The target is a reverse transcriptase zinc-binding domain-containing protein from Brassica.

Target sequence: MCLLCNSTSESRDHLYFDCPFSWGIWSVLASRCDLNPERDWSRVMNQLLGLNHGSPKGHLTILCWQACLYWVWSERNARLHRDVFRSSDALICRIDRQIRDKILSFRETNPTVSSVMMLQWLP

Starting nanobody (VHH), numbered sequentially along the chain: QVQLVESGGGLVQAGDSLTLSCAASGRTSSIGAMGWFRQHPGKEREFVASILLRGGVTYYADSVKGRFTISRDDVKNMVYLQMNSLKPEDTAVYYCAATELILFEIPREFVDYWGQGTQVTVSS

Backbone model:
């Protein structure tokens, strides 16, 4: 059973898209990148493939997607192995900090890209 | 299934260069990113570099930035790691890795396919 919602068999599609916990996180993060996210694995992969990965917004979207996948997986593992539970809002806050830190890490090598990404990411 | 086969490892001296190659075969159309990990004796595999198979965007671990370059030959389904200015700290087994996900920095846990590994030894 899915450890995040306790209602359906765990699969890749469920863990990231069908599960209300995971969907709640991705939908919030995707909106900050101006992406209207699909709720289907193959359609989301097509959306991401269609982005200009060299552009600041496209790059930011992939970083956000990567952070979402990682932290959903991390929460599922924390519940399975360590009996530690974090809310979706707590994960969104952690992802926000991670994304800000990653954008700032580009400042020395790609200052223009870093600035554009931060303007997109900030409320 | 995807099979990954590394080559190009060996023994070199500090300051030398070496190129690793990874041949991908099987259902390679499902791969979103490929990369390299390395494993020092007694340690976990750590991320080295990655490349998105669409668009060619690359990512590097801080410890190798500026010295290593990852590249791809789409026609041959080959991924390469050019390692310059090698240090004894670079001594490790290097593994080719692939994921069906679109990821820049590939977490070890999200690797779908691993190669067998190739030893790189850098003597001082």
């Amino acid at each position: 059973m899915c450890l995040l919602c306790n209602s359906t068999s765990e699969s890749r599609d469920h863990l990231y898209f069908d599960c209300p916990f995971s969907w709640g996180i991705w939908s919030v993060l995707a909106s900050r990148c101006d992406l209207n996210p699909e709720r289907d694995w193959s359609r989301v992969m097509n959306q991401l493939l269609g982005l200009n990965h060299g552009s600041p917004k496209g790059h930011l979207t992939i970083l956000c997607w990567q952070a979402c996948l990682y932290w959903v997986w991390s929460e599922r593992n924390a519940r399975l192995h360590r009996d530690v539970f974090r809310s979706s809002d707590a994960l969104i806050c952690r992802i926000d900090r991670q994304i800000r830190d990653k954008i700032l890490s580009f400042r020395e090598t790609n200052p223009t890209v870093s600035s554009v990404m931060m303007l997109q990411w900030l409320p | 299934q995807v099979q990954l086969v590394e080559s190009g490892g060996g023994l070199v001296q500090a300051g030398d260069s070496l190129t690793l190659s990874c041949a991908a075969s099987g259902r390679t159309s499902s791969i979103g990113a490929m990369g390299w990990f390395r494993q020092h004796p007694g340690k976990e595999r750590e991320f080295v570099a990655s490349i998105l198979l669409r668009g060619g965007v690359t990512y590097y671990a801080d410890s190798v930035k500026g010295r290593f370059t990852i590249s791809r030959d789409d026609v041959k389904n080959m991924v390469y790691l050019q390692m310059n200015s090698l240090k004894p700290e670079d001594t490790a087994v290097y593994y080719c890795a692939a994921t069906e996900l679109i990821l820049f920095e590939i977490p070890r846990e999200f690797v779908d396919y691993w190669g067998q590994g190739t030893q790189v030894t850098v003597s001082s």

All structures and binding outcomes described here are computed predictions, not measurements.

## Trial 1: Ala33Ser

Ala33Ser adds a hydroxyl to a small side chain in the binder's CDR1. The starting nanobody, which serves as the reference, has no reliable placement on the target, so its contacts are unknown. Predicted affinity is essentially unchanged. The variant's placement is also uncertain, and the mutation is not kept.

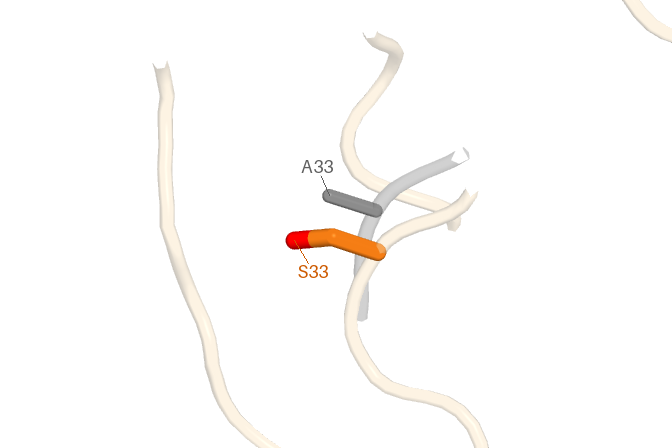
Ala33Ser, with the old side chain gray and the new one orange; target residues, blue in the close-ups, are too distant to appear here. These views use one predicted model apiece and draw its polar contacts as dashes; the text goes by what most predictions agree on, which may be fewer bonds.

## Trial 2: Arg54Tyr and Leu101Lys

Arg54Tyr trades a positive charge in CDR2 for an aromatic ring, while Leu101Lys puts a positive charge into CDR3. The pair is disfavored by the calculation. With no dependable pose before or after, contacts cannot explain why.

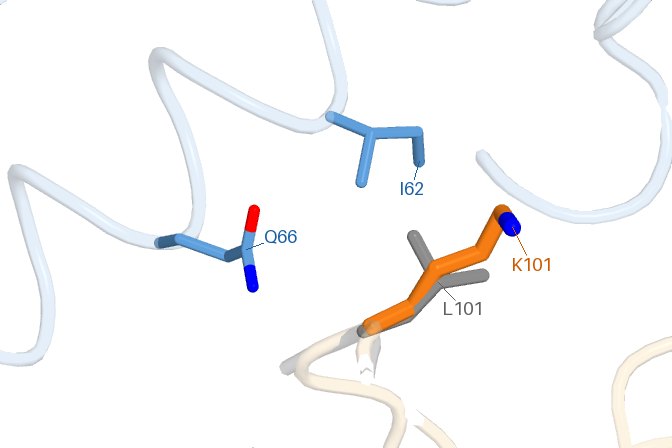
Leu101Lys near target Ile62 and Gln66, with the old binder laid onto the new pose.

## Trial 3: Leu52His and Tyr59His

Leu52His and Tyr59His replace an aliphatic and an aromatic side chain in CDR2 with polar imidazole rings. The variant is a poorer predicted binder. Its position on the target is unresolved, and the two effects cannot be separated.

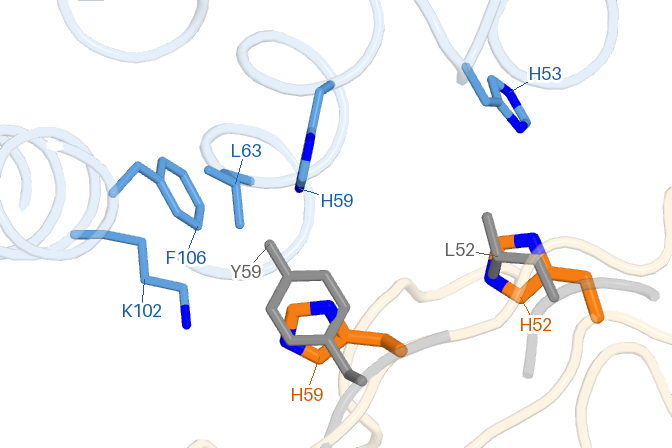
Binder mutations Tyr59His and Leu52His with target His53, His59, Leu63, Lys102 and Phe106.

## Trial 4: Leu101Asp and Glu105Gln

Together, Leu101Asp and Glu105Gln move a negative charge along CDR3 and remove a hydrophobic side chain. Predicted affinity decreases, and no trustworthy interface emerges to suggest a cause.

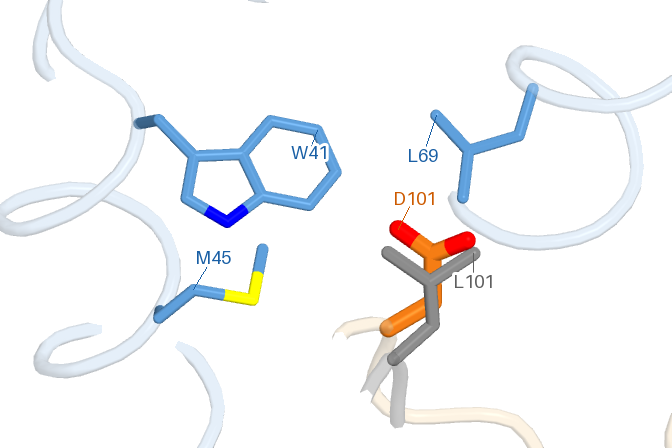
Leu101Asp with target Trp41, Met45 and Leu69.

## Trial 5: Phe104Trp and Ile106Ser

Phe104Trp enlarges an aromatic ring in CDR3, and Ile106Ser makes a nearby residue small and polar. This combination is computed to be unfavorable. The nanobody still lacks a well-defined binding site.

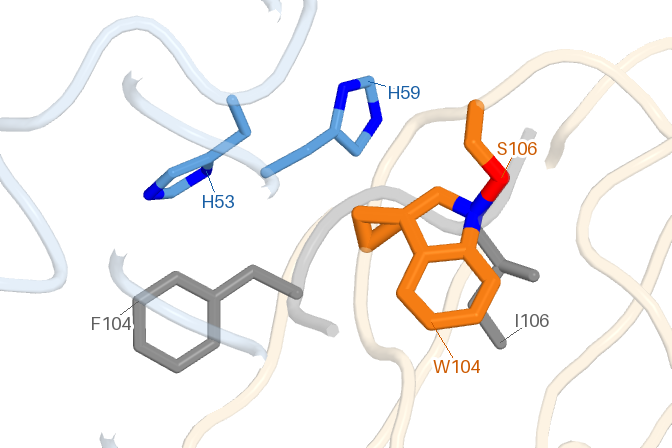
Phe104Trp and Ile106Ser near target His53 and His59, with the old binder laid onto the new pose.

## Trial 6: Glu105Thr

Glu105Thr swaps an acidic CDR3 side chain for a shorter, neutral one. The calculation has no real preference between them. Removing this charge does not settle the pose, and the reference keeps its glutamate.

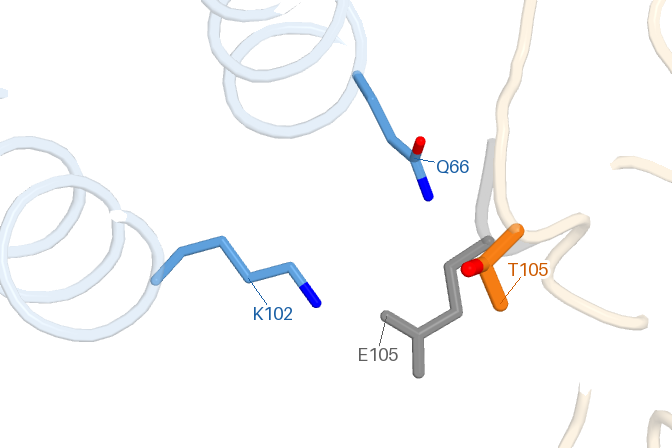
Glu105Thr with target Gln66 and Lys102.

## Trial 7: Tyr59Leu and Phe104Arg

Two aromatic rings are removed, by Tyr59Leu in CDR2 and Phe104Arg in CDR3. The mutations are predicted to impair binding. Either ring might matter, but the modelled complex is too uncertain to tell.

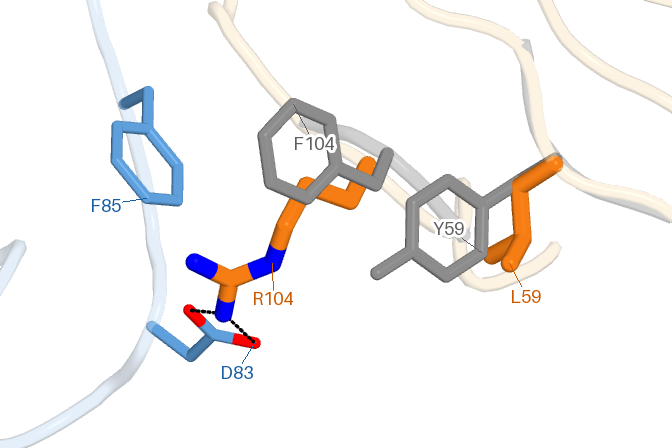
Phe104Arg and Tyr59Leu near target Asp83 and Phe85, with the old binder laid onto the new pose.

## Trial 8: Leu101Ile and Leu103Lys

In CDR3, Leu101Ile moves a side-chain branch closer to the backbone, and Leu103Lys introduces a charge. The result is a poorer predicted binder, again without contacts firm enough to interpret.

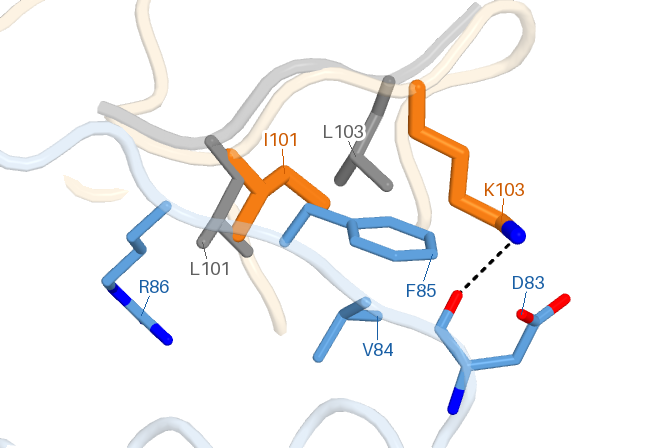
Leu101Ile and Leu103Lys near target Asp83, Val84, Phe85 and Arg86, with the old binder laid onto the new pose.

## Trial 9: Ile106Leu

Ile106Leu changes the shape of a CDR3 side chain while preserving its size and hydrophobicity. Predicted affinity decreases. Branching here may influence the loop's conformation, though no reliable structure is available to support that idea.

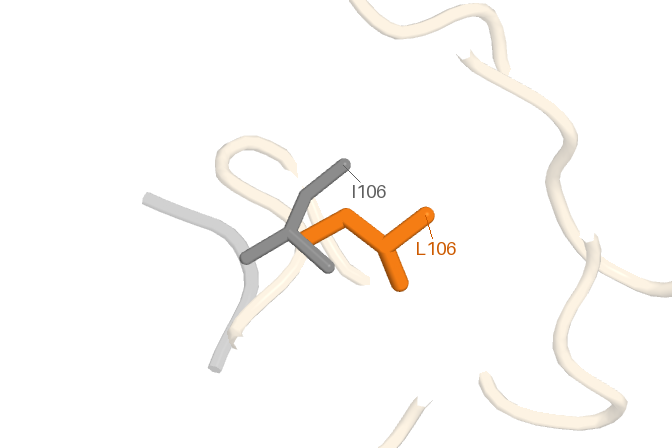
Ile106Leu, with no target residue close enough to be drawn.

## Trial 10: Phe104Ser and Ile106Arg

Phe104Ser and Ile106Arg replace two hydrophobic CDR3 residues with a polar one and a charged one. The calculation disfavors the pair. The placement remains unclear, and the starting nanobody is still the reference.

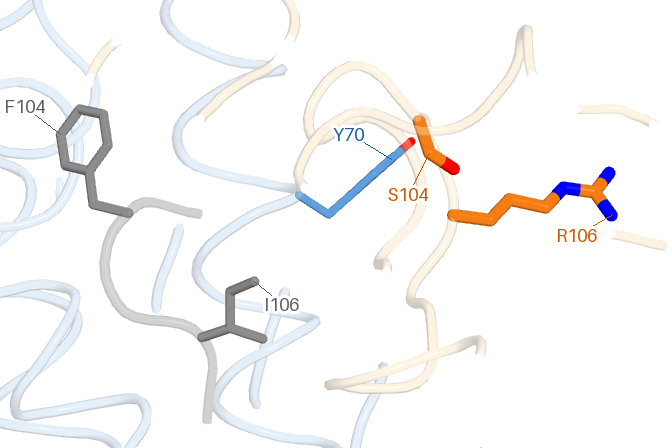
Phe104Ser and Ile106Arg near target Tyr70, with the old binder laid onto the new pose.

## Trial 11: Phe110Met

Phe110Met exchanges a rigid CDR3 ring, whose contacts are unknown, for a flexible, unbranched side chain. Predicted affinity increases greatly, and this variant becomes the reference.

The nanobody now adopts a credible pose, with its Met110 against target Leu69, Tyr70 and Trp73, all helical residues. Methionine can bend to follow an uneven hydrophobic surface, and its sulfur often interacts favorably with aromatic rings. It plausibly fits this patch in a way that lets the rest of CDR3 settle. As the only mutation, it can be credited with the gain.

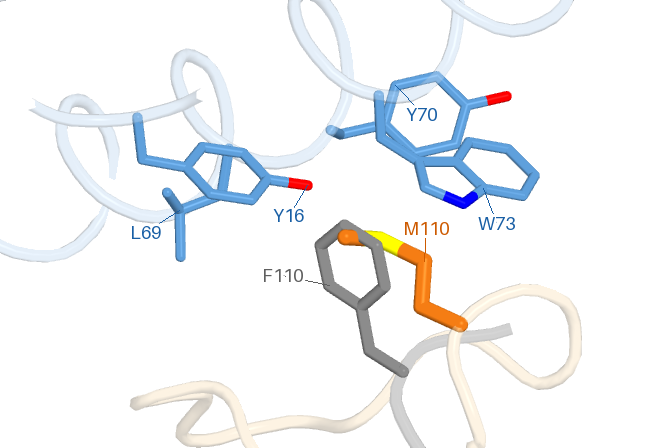
Phe110Met with target Tyr16, Leu69, Tyr70 and Trp73.

## Trial 12: Ile102Pro and Met110Phe

Ile102Pro alters a CDR3 residue that rests on target Trp41 and Met45 and makes a backbone hydrogen bond to target Trp65. Met110Phe restores the original ring where methionine meets target Leu69, Tyr70 and Trp73. Together they are strongly disfavored by the calculation.

Pro102 keeps the packing partners of isoleucine but lacks the hydrogen bond, and binder Arg54 loses contact with target Met45. Phe110 touches the same residues as methionine, but having the same neighbors need not mean fitting equally well. Given trial 11, the reversal at 110 is the likelier cause, although proline may contribute.

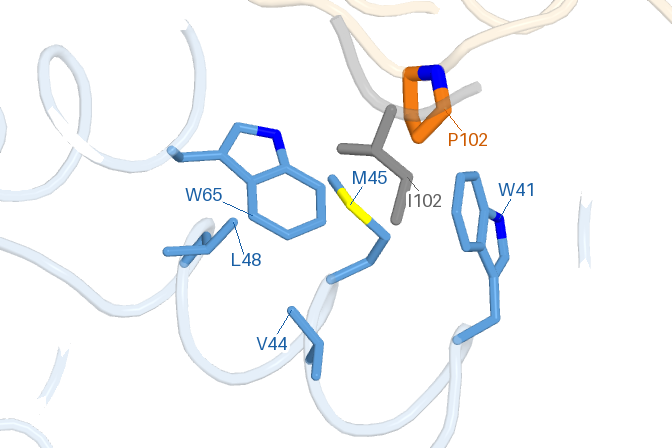
Ile102Pro with target Trp41, Val44, Met45, Leu48 and Trp65.

## Trial 13: Leu101Ile and Met110Val

Leu101Ile changes the residue lying against target Arg12, Tyr16 and Trp41, while Met110Val shortens the one on target Leu69, Tyr70 and Trp73. The variant is a far poorer predicted binder.

It no longer has a dependable pose. Valine may be too short to cover the patch that methionine reaches, and both new residues branch next to the backbone, which could constrain the loop. Neither mutation is isolated here.

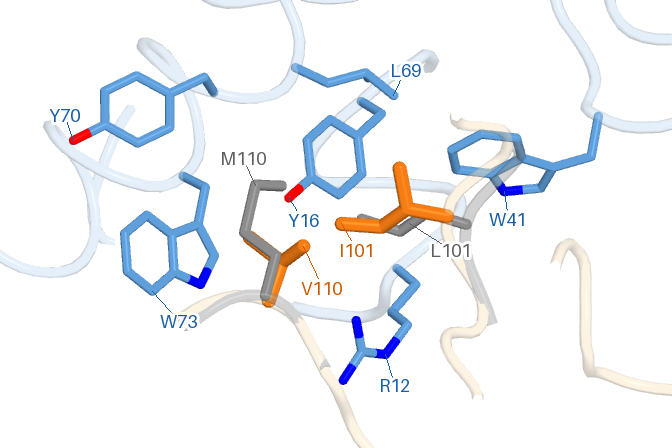
Leu101Ile and Met110Val laid onto the reference pose, near target Arg12, Tyr16, Trp41, Leu69, Tyr70 and Trp73.

## Trial 14: Leu52Arg and Leu103Ile

Leu52Arg places a long, charged side chain where leucine only grazes target Met45 and Leu49. Leu103Ile reshapes a residue that sits against target Leu69. Predicted affinity decreases sharply.

The placement becomes uncertain, leaving no new contacts to read. Arginine may be poorly accommodated beside a hydrophobic surface, or the altered branching at 103 may disturb CDR3.

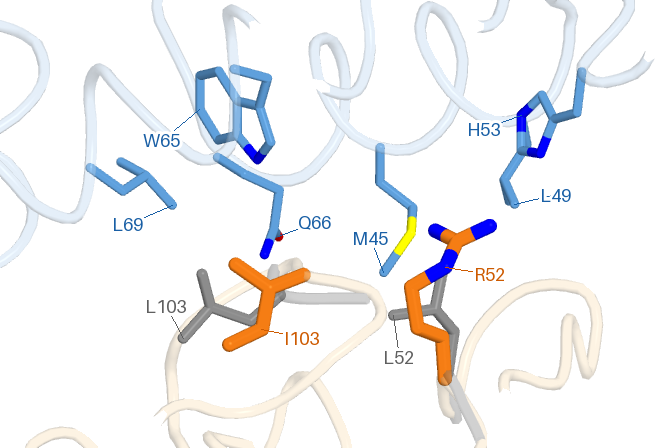
Leu103Ile and Leu52Arg laid onto the reference pose, near target Met45, Leu49, His53, Trp65, Gln66 and Leu69.

## Trial 15: Arg54Leu

Arg54Leu replaces a CDR2 arginine that hydrogen-bonds to target Ser42 and Asn46 and leans on target Met45. This single mutation is predicted to impair binding severely.

Leu54 still touches Met45, but both hydrogen bonds disappear, and binder Met110 loses its contact with target Leu69. Arginine seems to do two jobs on this helical surface, supplying both packing and hydrogen-bond donors. A leucine side chain can do only the first.

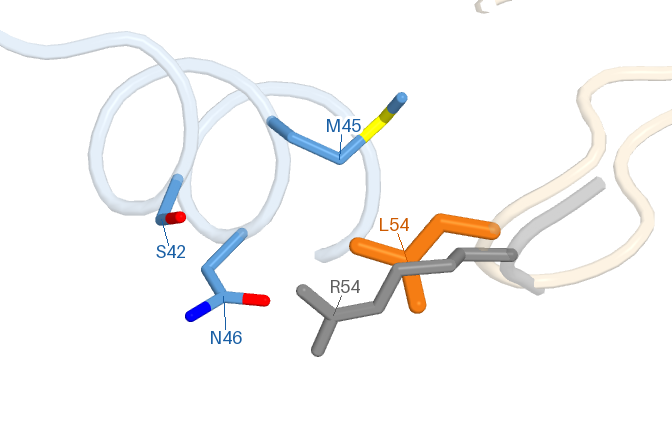
Arg54Leu with target Ser42, Met45 and Asn46.

## Trial 16: Val57Asn and Phe104Arg

Val57Asn puts an amide in place of a CDR2 valine that contacts target Leu49 and His53. Phe104Arg replaces a residue nestled among target Leu48, His53, Ile62, Trp65 and Gln66, with a backbone hydrogen bond to Gln66. The pair is computed to be highly unfavorable, so the Phe110Met variant remains the reference.

No convincing pose survives. Burying a charge in the largely hydrophobic site of Phe104 would probably be costly, although the added polarity at 57 could share the blame.

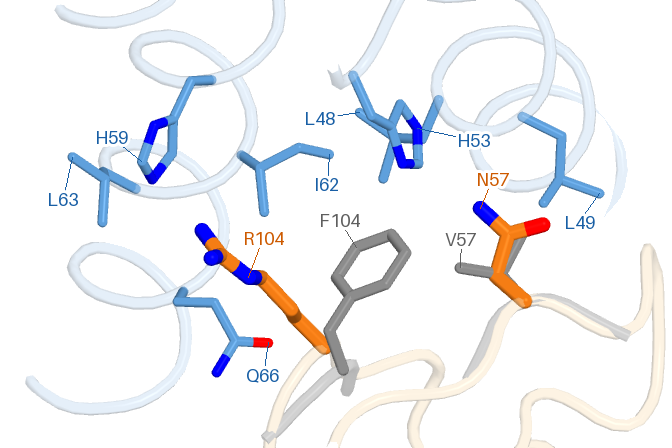
Phe104Arg and Val57Asn laid onto the reference pose, near target Leu48, Leu49, His53, Ile62 and Gln66.

## Trial 17: Gly32Asn and Ile102Pro

Gly32Asn adds a side chain in CDR1, where glycine just brushes target Met45. Ile102Pro replaces the isoleucine that contacts target Trp41 and Met45 and hydrogen-bonds through its backbone to target Trp65. The pair is predicted to improve binding, and both mutations join the reference.

Asn32 makes only light contact with target Arg12 and Trp41. Pro102 retains the contacts of isoleucine, this time including the hydrogen bond, and also reaches target Leu69. Elsewhere, binder Arg54 gains packing against target Ser42 and Leu49, while binder Leu101 and Met110 lose touch with target Trp41 and Leu69, respectively.

Replacing glycine and introducing proline both restrict the backbone, which may help hold the loops in a suitable shape. Neither mutation can be credited alone. Still, proline is evidently compatible with this interface, which strengthens the suspicion that Phe110 causes the loss in trial 12.

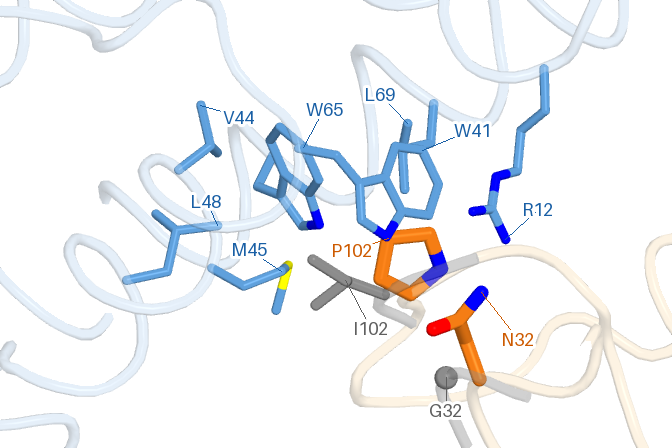
Ile102Pro and Gly32Asn with target Arg12, Trp41, Met45, Trp65 and Leu69.

## The resulting design

The best design carries Gly32Asn, Ile102Pro and Phe110Met. It is a far better predicted binder than the starting nanobody, though its modelled interface is only moderately certain.

Final sequence: QVQLVESGGGLVQAGDSLTLSCAASGRTSSINAMGWFRQHPGKEREFVASILLRGGVTYYADSVKGRFTISRDDVKNMVYLQMNSLKPEDTAVYYCAATELPLFEIPREMVDYWGQGTQVTVSS

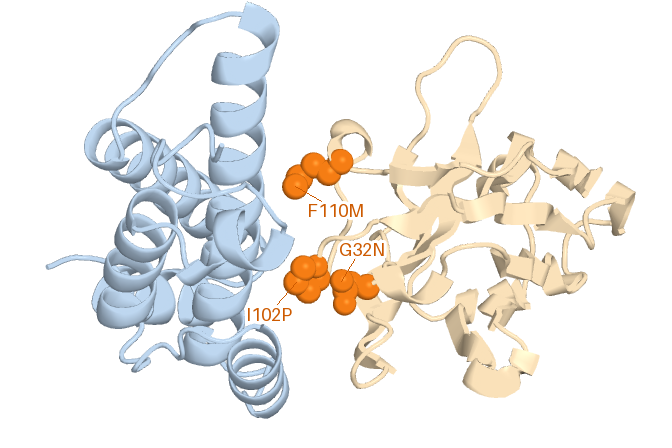
The whole final complex, with the target pale blue, the binder pale orange and the side chains that differ from the start as orange spheres.

## What the target wants

The predictions favor a largely hydrophobic CDR3 laid across the target's helices. The clearest preference is at binder position 110, for flexible methionine over phenylalanine beside target Tyr70 and Trp73, which binder Glu109 also touches. Binder Leu101 and Leu103 supply aliphatic contacts to target Tyr16 and Leu69. Between them, proline suits target Trp41 and Met45, at least in a binder with Asn32 and Met110. The aromatic ring of binder Phe104 occupies the site around target Leu48, Ile62 and Trp65, and the backbone at binder positions 102, 104 and 105 hydrogen-bonds to target Trp65 or Gln66.

In CDR2, the calculation favors arginine at 54, probably for its hydrogen bonds to target Ser42 and Asn46, while the small, nonpolar Val57 covers target Leu49 and His53.

The predictions argue against trading Arg54 for a side chain that only packs. They also disfavor variants with charges at binder positions 52, 101, 103 or 104, isoleucine at 101 or 103, asparagine at 57 or valine at 110, though these warnings are less certain because each comes from paired mutations.